# A minibinder against 4-oxalocrotonate tautomerase

The target, bacterial 4-oxalocrotonate tautomerase: MPEVIVNMVAGRTDDQKKGMMFDITQALVKNLGVDAEVVTVQINEAPLTHKMKGGKTFLERKAAAK

The starting binder, 82 residues long: SSDELVFALSGDGTASVEADGNTVIVRAEAGDDSLEIIVRYDDDNLLIILNYDGPADDLPLTVRIRVYQDEDGNLQADVTLN

The site combined the target's N-terminal strand with the helical surface beside it. The binder's fifth strand paired with that strand, with Leu46, Ile48, Leu50 and Tyr52 making backbone hydrogen bonds to target Glu3, Ile5 and Asn7. From the binder's first strand, Leu5 and Phe7 rested on target Leu28 and Ile24. At one end, binder Asp53 and Asp57 formed salt bridges with target Lys51 and Lys62.

All structures and binding outcomes here were predicted computationally, and none was measured. Each candidate carried one mutation and was compared with the current lead, initially the starting binder.

## The end of the pairing strand

After Y52L, predicted affinity for the target was about the same. Binder Tyr52 had packed against target Met8 and made a backbone hydrogen bond with target Lys51. Leucine gave up both, but kept the strand pairing with Asn7 and leaned on Val6. A smaller hydrophobic residue apparently sufficed, although the lead kept its tyrosine.

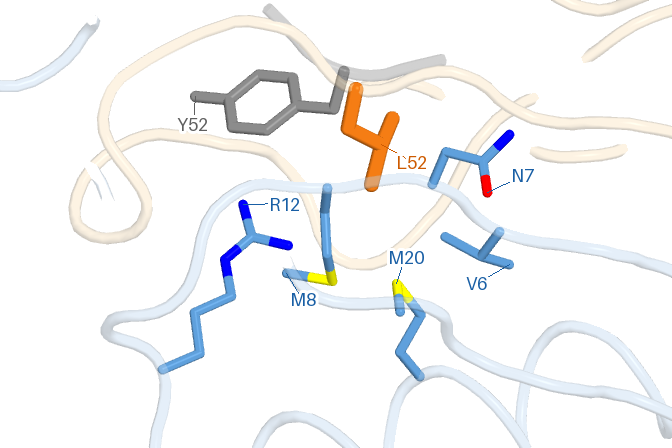
Y52L, with the old side chain in gray, the new one in orange, and target Val6, Asn7, Met8, Arg12 and Met20 in blue. These views use one predicted model apiece and draw its polar contacts as dashes; the text counts only contacts that most of the models share.

The Y52K variant's predicted engagement with the target faded. The binder could no longer be placed with confidence, so there were no reliable contacts to compare with those of tyrosine. Since leucine had been tolerated, the likely trouble was a charge brought close to nonpolar target residues such as Met8.

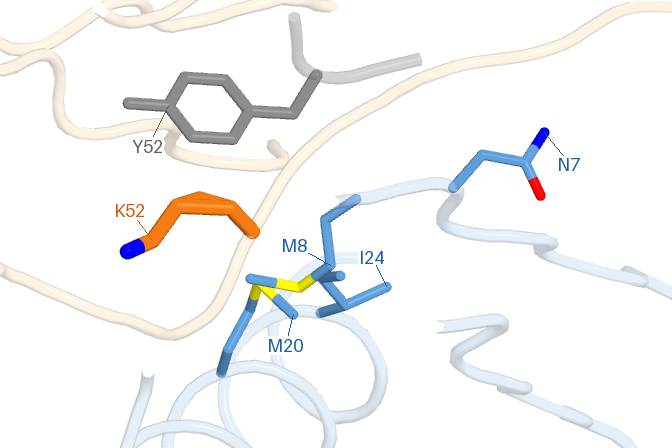
Y52K laid onto the earlier design's pose, with target Asn7, Met8, Met20 and Ile24.

## The loop after the strand

The modelled interface for D57L was about as good as that of the current lead. The salt bridge to target Lys62 disappeared, and leucine found no lasting partner. Elsewhere, binder Asp32 gained a salt bridge to target Arg61, while binder Tyr52 lost its bond to Lys51. The original bridge was either dispensable or compensated for, and Asp57 stayed.

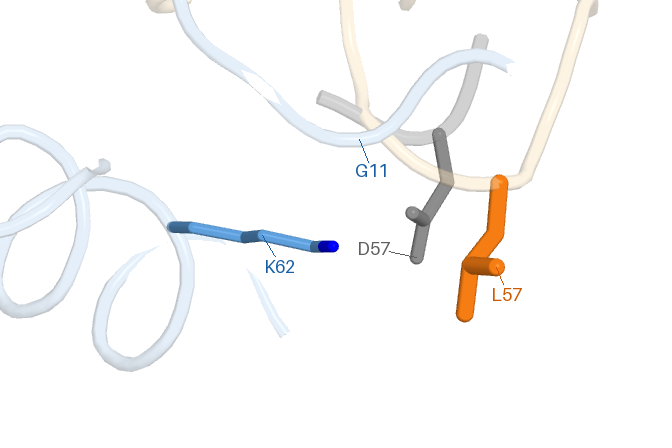
D57L beside target Gly11 and Lys62.

A56L was predicted to be neutral for binding. Alanine had only grazed the target, mainly from Val9 to Arg12, whereas leucine packed against Arg12. Binder Ser34 also gained a hydrogen bond to target Lys53, and binder Tyr52 again lost its bond to Lys51. The exchange brought no evident benefit and was not kept.

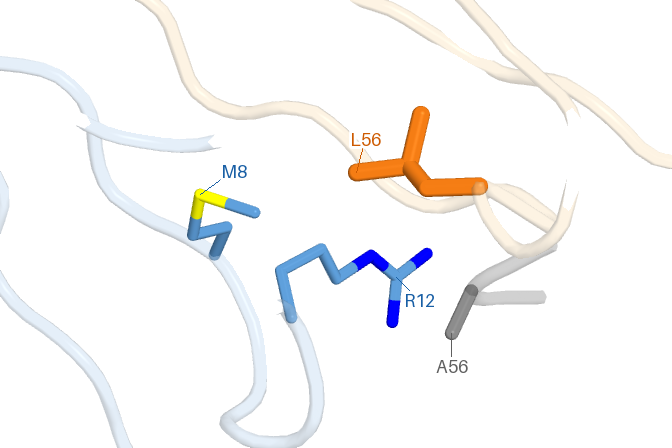
A56L with target Met8 and Arg12, the old binder laid onto the new pose.

## The other face of the pairing strand

Modelled engagement of the target by the I49T variant persisted essentially unchanged. Isoleucine and threonine alike only brushed target Ile5 and Asn7. Side chains alternate faces along a strand, so this one probably pointed away from the surface where binder residues 48 and 50 packed, leaving room for a polar group. The lead stood.

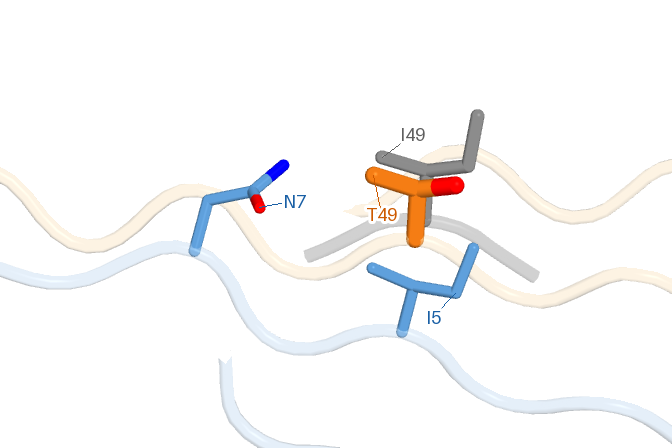
I49T across from target Ile5 and Asn7.

After N51R, computed affinity stayed about level. Asparagine had hydrogen-bonded to target Asn7, which arginine hardly contacted. Binder Phe7 picked up packing on target Met20 and binder Asp53 on target Lys51, while binder Tyr52 lost its bond to that lysine. The asparagine's hydrogen bond seemed inessential, but arginine was not carried forward.

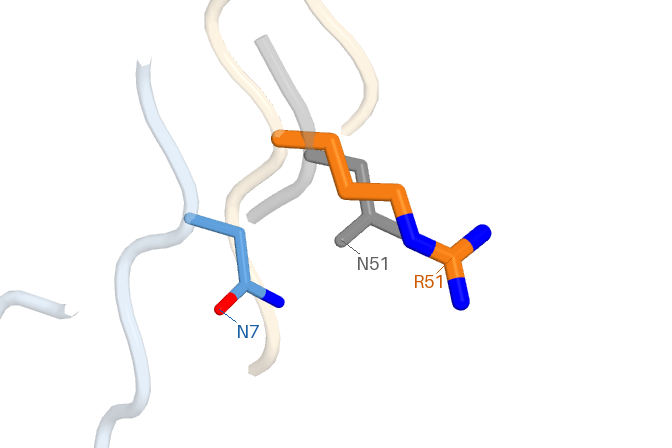
N51R next to target Asn7.

## The loop and the target's basic residues

The P55I variant's predicted engagement with the target intensified, and it became the current lead. Proline had made no consistent contact, while isoleucine lay against Lys62 in the target's C-terminal helix. Lysine carries a long hydrocarbon stem beneath its charge, which plausibly gave the isoleucine a surface to cover. Releasing proline's restraint on the loop may also have helped.

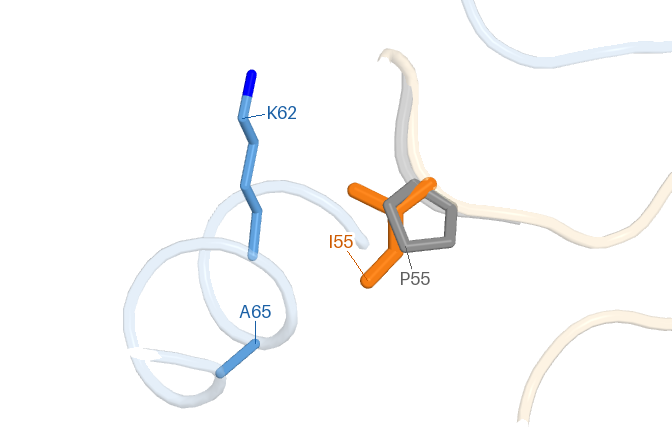
P55I with target Lys62 and Ala65.

For L59G, the predicted interface was roughly equal to that of the current lead. In that lead, binder Leu59 only skimmed target Arg12, and glycine made a backbone hydrogen bond to it instead. Binder Leu5 lost a contact with target Ala27. The leucine side chain at 59 seemed to contribute little, though it was retained.

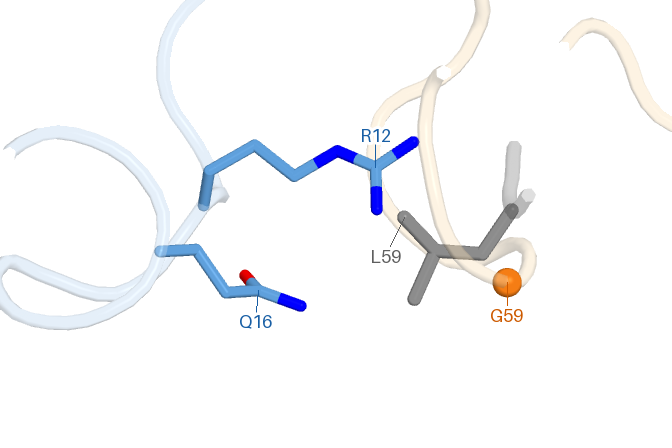
L59G near target Arg12 and Gln16.

## The paired strands and the neighboring helix

L50Y was unfavorable for predicted binding and was set aside. Tyrosine preserved leucine's backbone bonds to target Ile5 and Asn7 and its packing on Val6, and it added packing on Ile5 and Asn7 and another hydrogen bond to Asn7. The contacts therefore did not explain the loss. Perhaps a large ring with a polar tip fitted poorly in the middle of the interface.

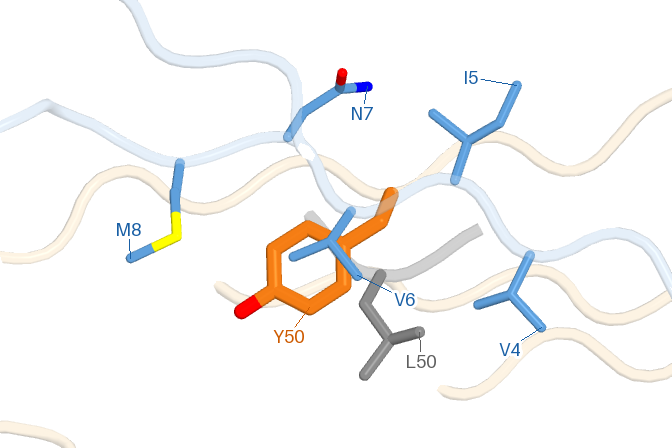
L50Y along target Val4, Ile5, Val6, Asn7 and Met8.

Engagement of the target by the D3F variant strengthened in the prediction, making it the current lead. Aspartate, on the binder's first strand, had scarcely reached target Asn31. Phenylalanine spread over Leu28, Asn31 and Leu32 of the target helix, although binder Leu5 lost its contact with Ala27. An aromatic ring presumably suited this pair of leucines better than a carboxylate, which prefers to remain in water.

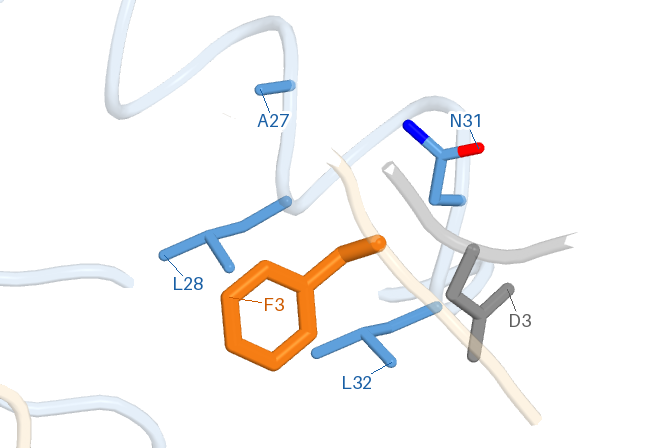
D3F beside target Ala27, Leu28, Asn31 and Leu32.

After L50I, predicted affinity was much higher, and the mutation joined P55I and D3F in the current lead. The contacts gave no direct explanation. Isoleucine made the same backbone bonds to target Ile5 and Asn7 and also packed on Val6, while binder Phe3 lost target Asn31 and binder Tyr52 lost target Met8. Isoleucine branches at its beta carbon, a shape that favors strand geometry, so it may have steadied the pairing.

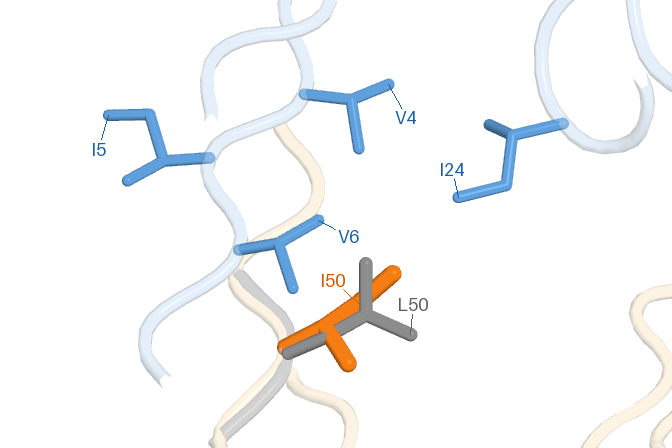
L50I with target Val4, Ile5, Val6 and Ile24.

## The loop before the pairing strand

The D44A variant's expected engagement with the target remained steady, and the lead was unchanged. Both aspartate and alanine made only glancing contact with target Met1. This loop position lay at the rim of the interface, where its charge appeared to matter little.

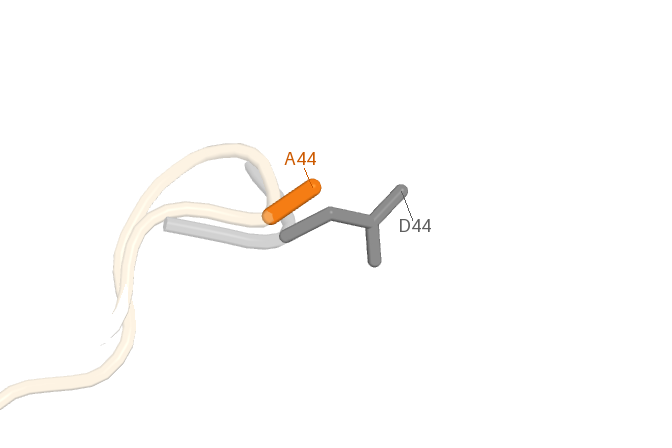
D44A, with no target residue near enough to be drawn.

## The hydrophobic face

The predicted interface for I50M was far worse than that of the current lead. Methionine kept the strand bonds and the contact with target Val6, and also reached Ile24. Around it, binder Leu5 lost target Ile24, and binder Phe7 and Tyr52 both lost target Met20, although Phe3 regained target Asn31 and Tyr52 regained target Met8. The longer, unbranched side chain may have disturbed its neighbors while giving up isoleucine's preference for a strand.

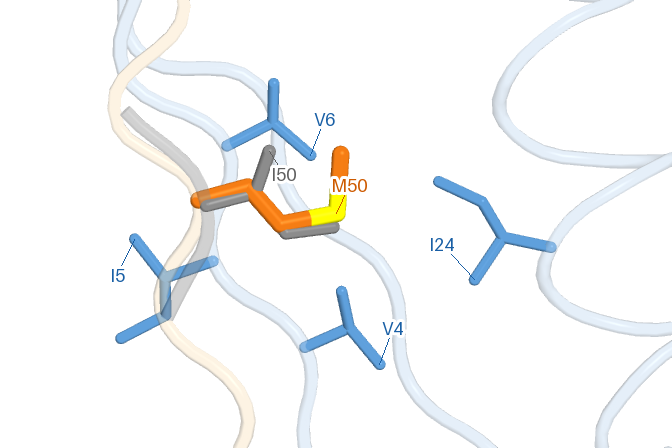
I50M among target Val4, Ile5, Val6 and Ile24.

I48E was predicted to be strongly unfavorable for binding. Binder Ile48 had paired through its backbone with target Glu3 and Ile5 while packing on Val4 and Leu28, so it touched both the target's strand and its helix. With glutamate, no trustworthy arrangement of the complex emerged. Burying a charge between those nonpolar residues was the probable cost, and Ile48 stayed.

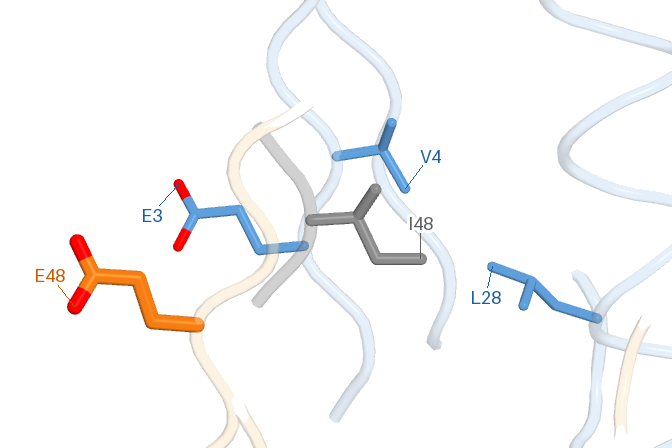
I48E superimposed on the earlier design's pose, with target Glu3, Val4 and Leu28.

Computed engagement of the target by the I50T variant waned. Threonine held isoleucine's backbone bonds to target Ile5 and Asn7 and its packing on Val6, so the contacts did not distinguish them. It shares the beta branch but is smaller and more polar. That it lost less than methionine suggested that branching mattered, with isoleucine's nonpolar bulk adding a further advantage.

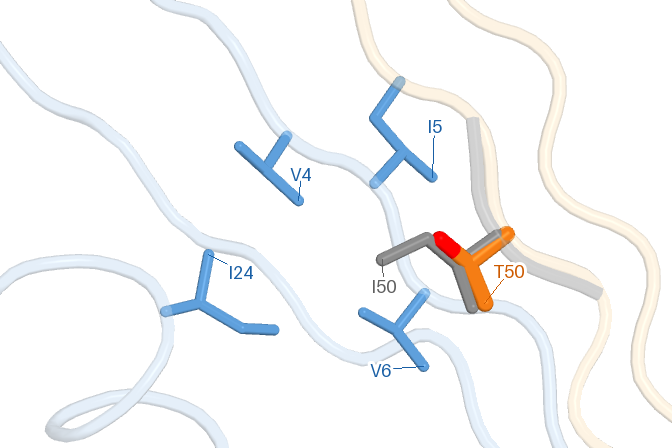
I50T facing target Val4, Ile5, Val6 and Ile24.

After F3V, predicted affinity was much lower, and Phe3 was kept. Valine still touched target Leu28 and Leu32, but binder Leu5, Phe7 and Ile48 lost their respective contacts with target Ile24, Met20 and Leu28. A new backbone hydrogen bond from binder Gly54 to target Arg12 did not make up the difference. The large ring may have helped seat this whole face against the helix.

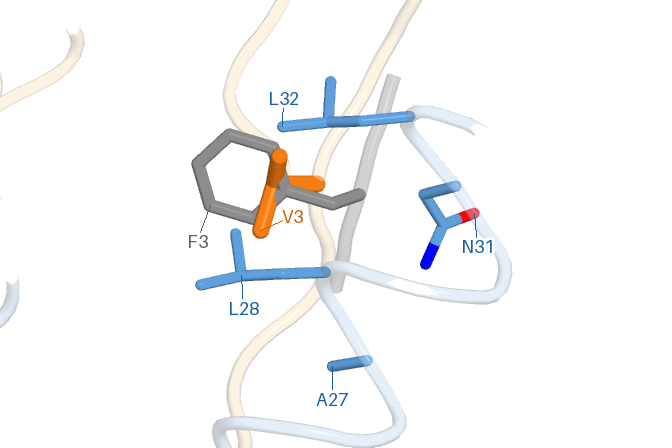
F3V with target Ala27, Leu28, Asn31 and Leu32.

## The loop beside target Arg12

The L59F variant's modelled engagement with the target weakened, leaving the lead as it was. Phenylalanine packed on target Arg12, which leucine had only grazed. Binder Gly54 gained a backbone hydrogen bond to the same arginine, and binder Tyr52 regained target Met8. These added contacts did not account for the decline. As glycine had been tolerated, the loop may have accommodated a loss of bulk more easily than a gain.

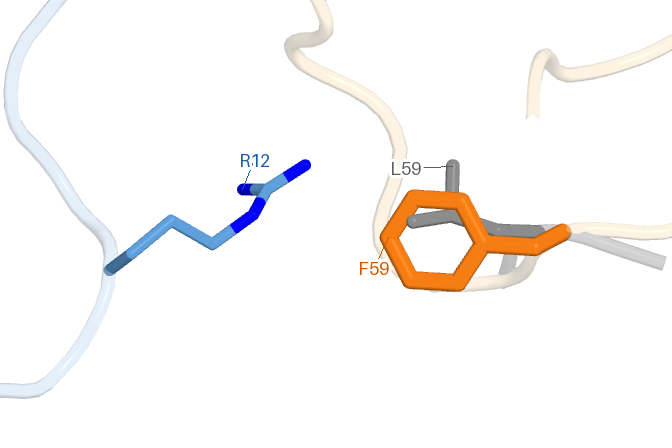
L59F next to target Arg12.

## The interface as a whole

The best design carried D3F+L50I+P55I. It was predicted to bind far better than the starting binder, and its interface was modelled with confidence.

Its sequence: SSFELVFALSGDGTASVEADGNTVIVRAEAGDDSLEIIVRYDDDNLLIIINYDGIADDLPLTVRIRVYQDEDGNLQADVTLN

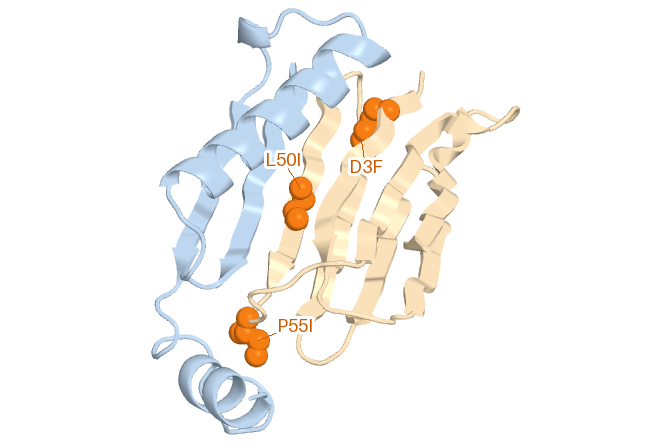
The final complex, with the target in pale blue, the binder in pale orange, and the side chains that differ from the start as orange spheres.

The predictions favored a binder that paired with the target's N-terminal strand through the backbone of residues 46, 48, 50 and 52, and covered the adjoining helix with nonpolar side chains. Binder Ile48 spanned target Val4 and Leu28. Position 50 did best with the hydrophobic, beta-branched isoleucine, and position 52 accepted tyrosine or leucine. On the first strand, a large aromatic residue at position 3 covered target Leu28 and Leu32, with binder Leu5 on target Ile24 and binder Phe7 on target Met20. In the loop, isoleucine at 55 lay against target Phe58, Arg61 and Lys62, flanked by salt bridges from binder Asp32 to target Arg61 and binder Asp53 to target Lys51.

The predictions disfavored glutamate at binder position 48, lysine at 52, tyrosine, methionine or threonine at 50, valine in place of the ring at 3, and phenylalanine at 59. Positions 44, 49, 51, 56 and 57 each tolerated the one substitution tried. Extra contacts alone were a poor guide, and the models appeared to favor side chains whose shape suited the paired strand and the nonpolar surfaces around it.